# Mutations in a minibinder designed against RuvC

The target was the bacterial crossover junction endodeoxyribonuclease RuvC.

Target sequence: MNKPRTERILGIDPGLQALGYGVIDAIGRDAKLIAYGVVKTSVKHSFPQRLKTIYEGILQVIEEHQPDRMVFEKLLYCQNVSIALSLGQARGAAILAGALHDLPMSEYNPTEIKSAVVGRGRATKEQVQKMVRILLSLDEIPEPDHAADALAAALTHAHMKGSPLLR

Starting binder sequence: DPLKELIKLIIKIMKRRGIEDKIDFDSLEKEDREKIEKFMEEKAKEMGSGEDAWNQQFNTLRGISFSLKQLEEYLEILQ

Structure prediction before any mutation:
């Protein structure tokens, strides 16, 4: 039986000040690290400029690494409306970059990510980040936290490929 | 904790077979796969309403390749 084809997955952890990204190659449910990092913006810049920075940063990642799919953590219930809007706007800029390249997109809620990465839906963020290191065969946990969380989102898709597609 | 027990069973199998490098479930000998499947069936029966989530978790893990060292580290994370 033929082995599964490699899929390159771009994971995104949205944030206006710091948006994490991680790129992996998934071979079946196994994964190899390709790249990760953070797109940072400054509160000194106008809101449109900050969104432009996020868009251009993620577009550059897409053009450099040529992913097959983008993956996001589903935005959770947030008590602070201003924070929720900020996260949604940053996420929108990243989505637009992917849409211009016609990338399929998937999202997973935090419980799905914890379950897929650790095997427990109530795992701690620390356990998730430690598992990201193991699953990608790394010497150290990726830093900063936003990048590790983006990689966790990407790994979730690699682990759940046999599941029905979102949308 | 059935997840810890599963990981311990896989570690025991790998040590008995002298396997240290990454291997996935489908690459194990039939005898070893049957032990894991029997363990999974027994735990599913014990879990009742949790059976579907447990079976889904096993199906996910089934496709991931782990080395012996990675499984030992995984077990530590779950403590």
């Amino acid at each position: 039986m033929n082995k599964p084809r490699t899929e390159r997955i771009l994971g995104i952890d949205p944030g206006l000040q710091a948006l994490g990204y991680g790129v992996i190659d998934a071979i079946g449910r196994d994964a190899k690290l390709i790249a990760y990092g953070v797109v940072k913006t400054s509160v000194k810049h106008s809101f449109p400029q900050r969104l432009k920075t996020i868009y251009e940063g993620i577009l550059q990642v897409i053009e450099e690494h040529q992913p097959d799919r983008m993956v996001f953590e589903k935005l959770l219930y947030c008590q602070n409306v201003s924070i929720a809007l900020s996260l949604g706007q940053a996420r929108g800029a990243a989505i637009l970059a992917g849409a211009l390249h016609d990338l399929p997109m998937s999202e997973y809620n935090p419980t799905e990510i914890k379950s897929a990465v650790v095997g427990r839906g109530r795992a701690t963020k620390e356990q998730v980040q430690k598992m990201v290191r193991i699953l990608l065969s790394l010497d150290e946990i990726p830093e900063p936290d936003h990048a590790a969380d983006a990689l966790a989102a990407a790994l979730t898709h690699a682990h759940m490929k046999g599941s029905p597609l979102l949308r | 904790d059935p997840l810890k027990e599963l990981i311990k069973l896989i570690i025991k199998i790998m040590k008995r077979r002298g396997i240290e490098d990454k291997i996935d479930f489908d690459s194990l000998e039939k005898e070893d796969r049957e032990k894991i499947e029997k363990f999974m069936e027994e735990k599913a029966k014990e879990m009742g309403s949790g059976e579907d989530a447990w079976n889904q978790q096993f199906n996910t893990l089934r496709g991931i390749s782990f080395s012996l060292k990675q499984l030992e580290e995984y077990l530590e994370i779950l403590q």

All structures and outcomes described here were predicted by computation, and none was measured experimentally.

## Binder helices 3 and 4

The Y74W mutant, altered in helix 4, was predicted to bind more weakly than the parent sequence, at this point the starting binder. Tryptophan, like tyrosine, hydrogen-bonded to the backbone of target V118 and lay against target V118 and M131, so the local contacts did not explain the loss. Elsewhere, binder N59 and S65 lost hydrogen bonds to target R29 and D30, although new salt bridges formed there.

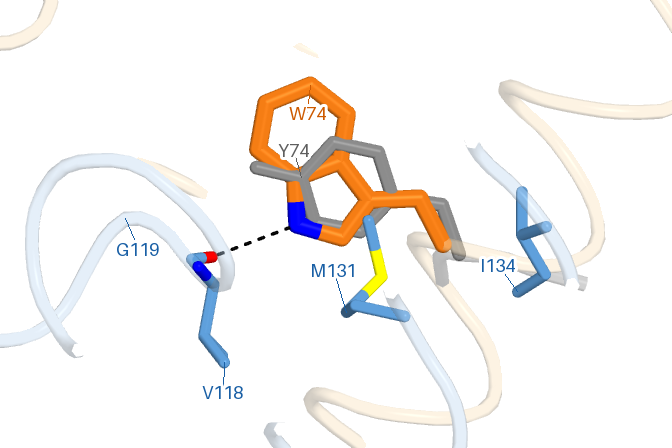
Y74W beside target V118 and M131, with the old side chain in gray, the new one in orange and target residues in blue. Only one of the repeated predictions is pictured each time, with dashes for its possible hydrogen bonds; the description keeps to bonds found in a majority of the models.

Swapping in Y74V left a much weaker predicted binder. Valine touched target M131 and I134 but gave up both the packing and the hydrogen bond with target V118. A short side chain with no donor group probably could not replace the reach of the tyrosine ring and its hydroxyl.

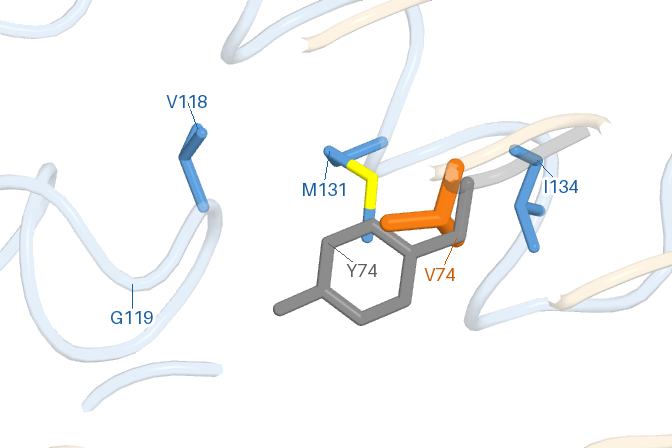
Y74V with target V118, M131 and I134.

When the helix 3 mutant T60W was set against the parent sequence, its computed binding was about the same. Threonine had rested on target H159, whereas tryptophan lay across target A116, V118 and G119 and hydrogen-bonded to the A116 backbone. Binder L3 and Q57 lost their packing against G119, so the large ring may have traded one set of contacts for another. T60 was retained.

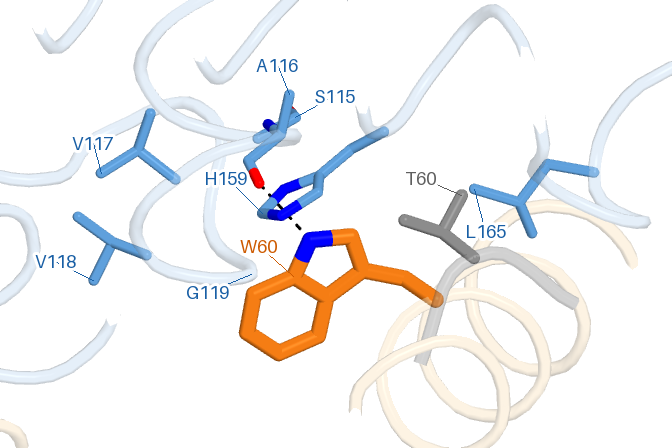
T60W with target A116, V118, G119 and H159.

Mutant Y74M showed a large loss in predicted affinity. Methionine contacted target M131 and I134, as valine had, and likewise failed to engage target V118. Binder Q70 also lost its hydrogen bond to target S137. A longer, flexible hydrophobic chain thus seemed no substitute for a ring bearing a donor.

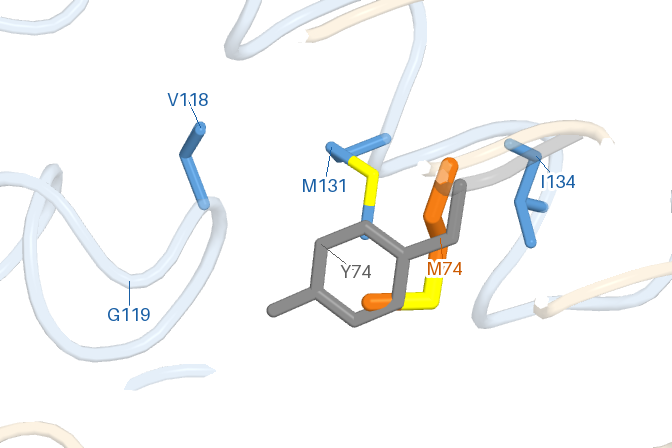
Y74M with target V118, M131 and I134.

Relative to the parent sequence, the helix 4 mutant I77V was predicted to bind more tightly. Valine kept the backbone hydrogen bond to target Q127 and the packing against target Q127, K130 and M131, shedding only the contact with target I134. The smaller side chain may have fitted more comfortably, but no new contact at this position explained the gain. I77V was carried forward into the parent sequence.

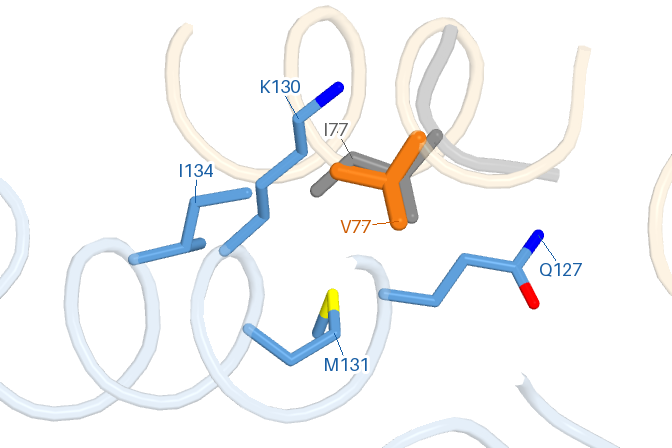
I77V with target Q127, K130, M131 and I134.

## The connecting loop and its flanking helices

Introducing S65A, in the loop between helices 3 and 4, weakened modelled binding. Serine had hydrogen-bonded to target D30 through both its backbone and its side chain, while alanine only grazed target R29. Binder N59 and T60 also lost their backbone bonds to R29. Removing the hydroxyl plausibly loosened the loop, and new salt bridges from binder K22, D24 and D26 did not appear to compensate.

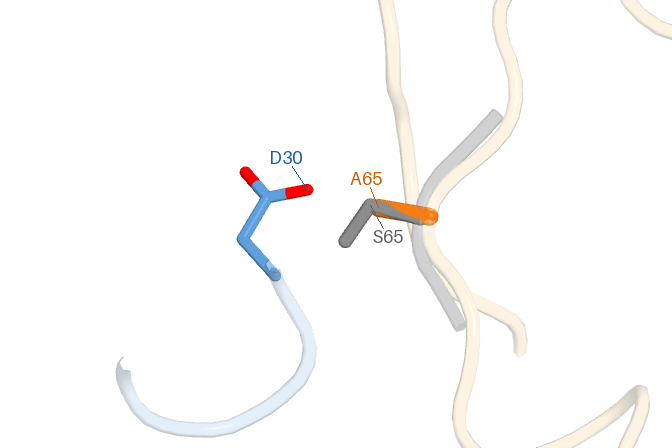
S65A with target D30.

G63D, at the end of helix 3, gave predicted binding inferior to that of the parent sequence. Glycine had made only glancing contact with target R29 and D30. Aspartate packed against R29 and formed a salt bridge with it, but the hydrogen bonds from the binder T60 backbone to R29 and from the binder S65 side chain to D30 disappeared. The new charge pair may have cost a local geometry that glycine allowed.

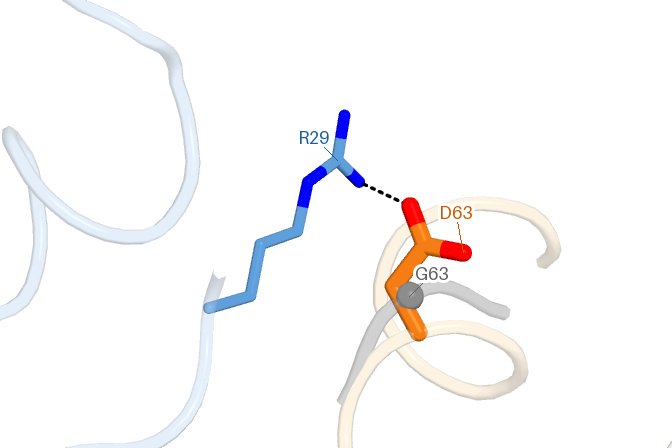
G63D with target R29.

For mutant Y74T, in helix 4, the calculation indicated a large drop in affinity. Threonine kept only the contact with target M131. Although it carries a hydroxyl, it made no hydrogen bond to target V118, which suggested that the donor had to sit on a side chain long enough to reach that backbone.

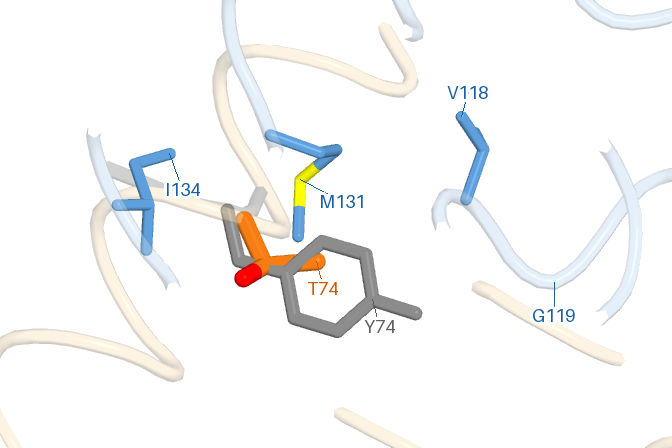
Y74T with target V118 and M131.

The loop mutant F66Y was expected to bind less tightly than the parent sequence. Both rings leaned on target L135, so this contact alone did not account for the difference. Backbone hydrogen bonds from binder N59, T60 and S65 to target R29 and D30 were lost despite gains elsewhere, and accommodating the extra hydroxyl may have shifted the loop.

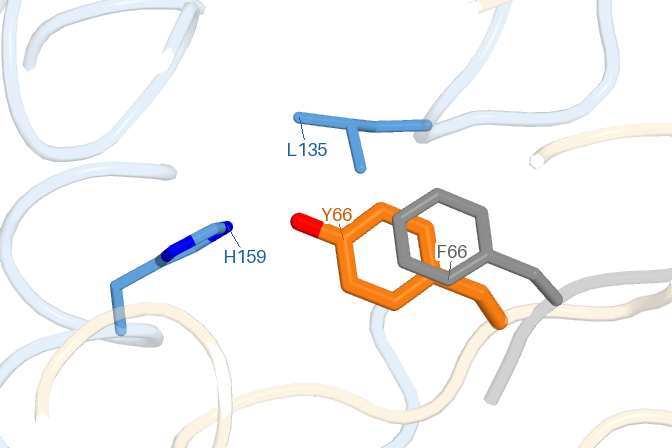
F66Y with target L135 and H159.

Substituting E73Y in helix 4 made the design a far weaker binder in the prediction. Tyrosine preserved the packing against target I134 but could not reproduce the glutamate's salt bridge with target R133. Loss of that charge pair was a likely cause, although binder N59 and T60 also lost contacts.

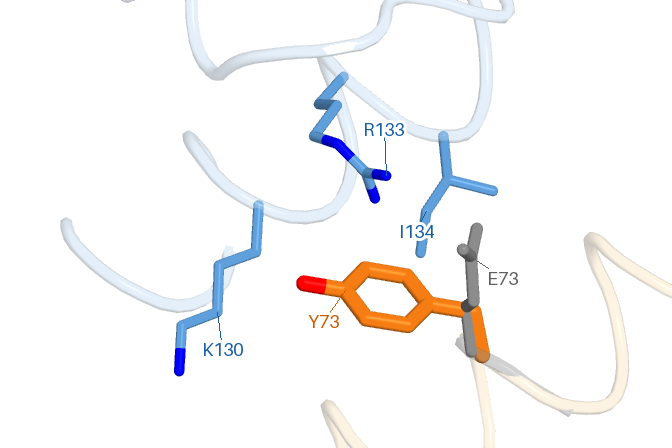
E73Y with target K130, R133 and I134.

## Positions facing target V118 to R120

Compared with the parent sequence, the helix 3 mutant Q57T was essentially indistinguishable in computed binding. Glutamine had both packed against target G119 and hydrogen-bonded to its backbone, and threonine retained just the packing. That hydrogen bond therefore seemed to contribute little. The mutation was not adopted.

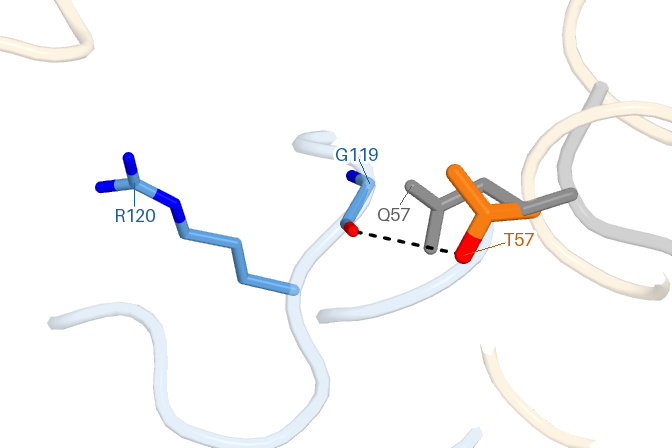
Q57T with target G119 and R120.

Mutant Y74I showed a steep fall in modelled affinity. Isoleucine settled against target M131 and I134 with no bond to target V118, repeating the pattern of valine and methionine. Aliphatic packing at this helix 4 position again appeared unable to make up for losing V118.

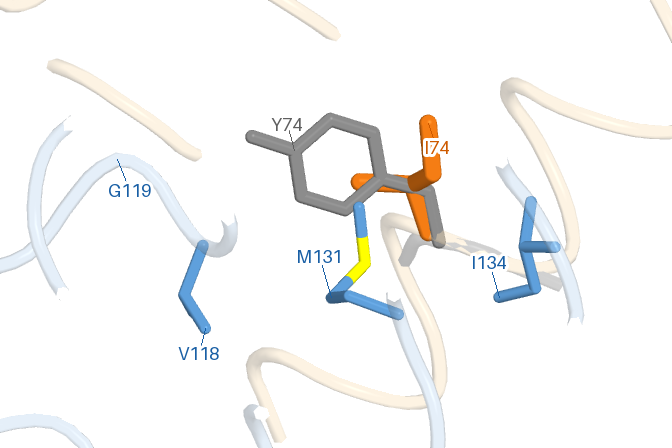
Y74I with target V118, M131 and I134.

The helix 1 mutant L3D bound more weakly than the parent sequence in the prediction. Leucine had covered target G119, and aspartate exchanged that contact for a salt bridge with target R120. Binder N59 and T60 lost contacts as well. A charge pair, which carries a desolvation cost, was perhaps worth less here than nonpolar contact with the glycine.

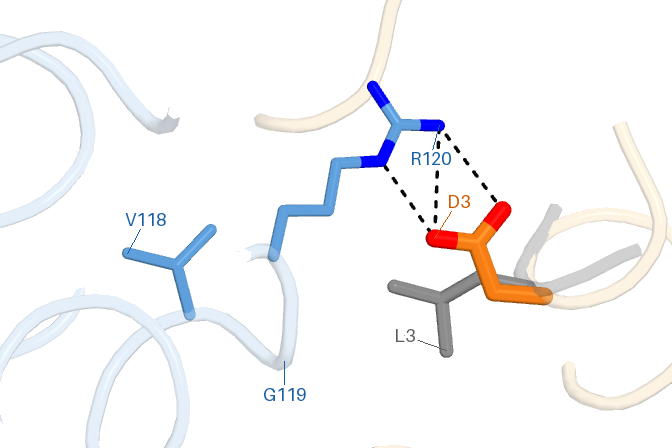
L3D with target V118, G119 and R120.

Placing L78D near the end of helix 4 left a much poorer predicted binder. Leucine had lain along target R120 and hydrogen-bonded to it through its own backbone. The mutant could not be positioned reliably on the target, so its contacts were unknown. One possibility was that this site needed nonpolar packing along the arginine more than an opposite charge.

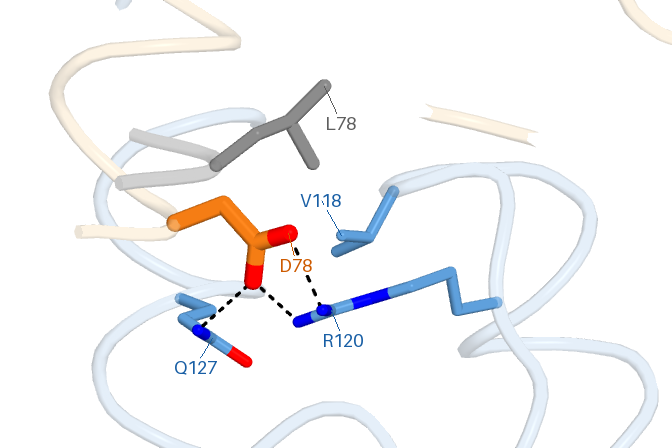
L78D with target V118, R120 and Q127.

## The surface around target H159

The loop mutant I64F was weighed against the parent sequence, and its predicted binding was superior. Isoleucine had touched only target H159, whereas phenylalanine also reached target L135 and L155, probably filling this largely hydrophobic site more completely. Elsewhere, binder K22 and D24 gained salt bridges with target D30 and R29, while binder Q57, N59 and T60 lost contacts. Similar shifts had accompanied unfavorable mutations, making the ring's packing the likelier explanation. I64F joined I77V in the parent sequence.

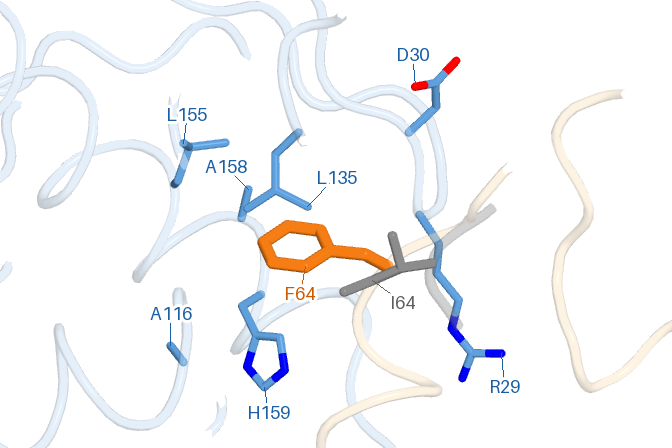
I64F with target L135, L155 and H159.

Mutant T60V, made in helix 3 of this new parent, showed a loss in predicted affinity. Threonine now formed a backbone hydrogen bond to target H159. Valine lacked it and rested against target V118 instead, and binder Q57 lost its bond to target G119. Because the two side chains are similar in size, replacing the hydroxyl with a methyl may have repositioned this part of the helix.

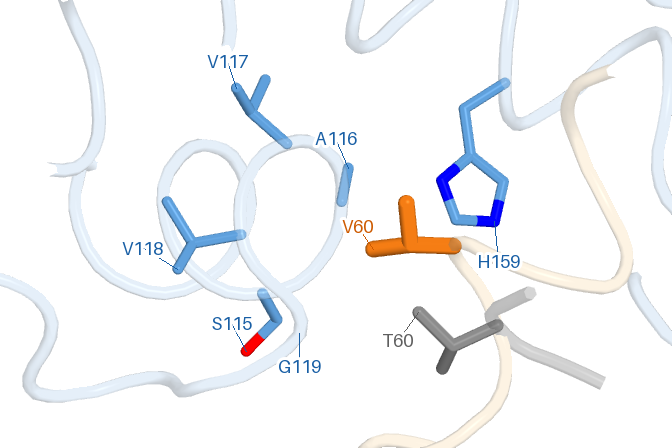
T60V with target V118, G119 and H159.

## The interface as a whole

The best design carried I64F and I77V. It was predicted to bind far better than the starting binder, and its interface was modelled with confidence.

Final binder sequence: DPLKELIKLIIKIMKRRGIEDKIDFDSLEKEDREKIEKFMEEKAKEMGSGEDAWNQQFNTLRGFSFSLKQLEEYLEVLQ

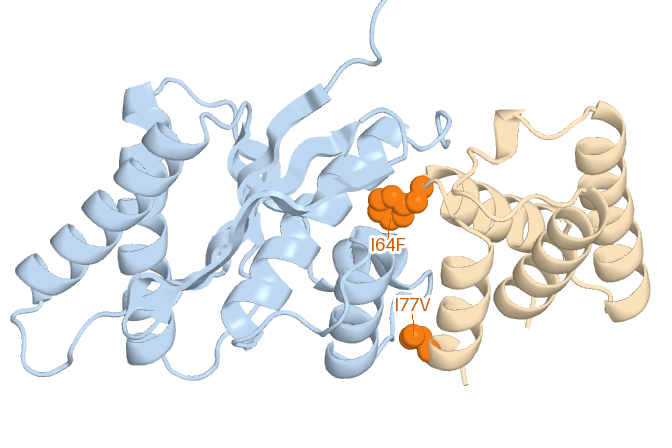
The final complex, with the target in pale blue, the binder in pale orange and the side chains changed by I64F and I77V as orange spheres.

In binder helix 4, the predictions favored an aromatic hydrogen-bond donor at position 74 that reached the target V118 backbone while lying against target M131. Tyrosine served best, tryptophan less well, and valine, methionine, threonine and isoleucine far less well. They also favored glutamate at 73 opposite target R133, leucine at 78 along target R120, and valine over isoleucine at 77.

In the preceding binder segment, the preferred residues were phenylalanine at 64, spanning target L135, L155 and H159, and phenylalanine rather than tyrosine at 66. Glycine at 63 and serine at 65 were worth keeping beside target R29 and D30, although in the final model binder S65 bonded to the R29 backbone instead of D30. Binder position 57 tolerated threonine, while position 60 tolerated tryptophan in the starting binder but not valine in the final one.

The predictions argued against removing the ring at binder position 74, replacing the charge at 73 with tyrosine, or introducing aspartate at 3, 63 or 78 merely because a target arginine lay nearby. Close nonpolar fit, with the key polar contacts of helix 4 preserved, was favored over additional salt bridges.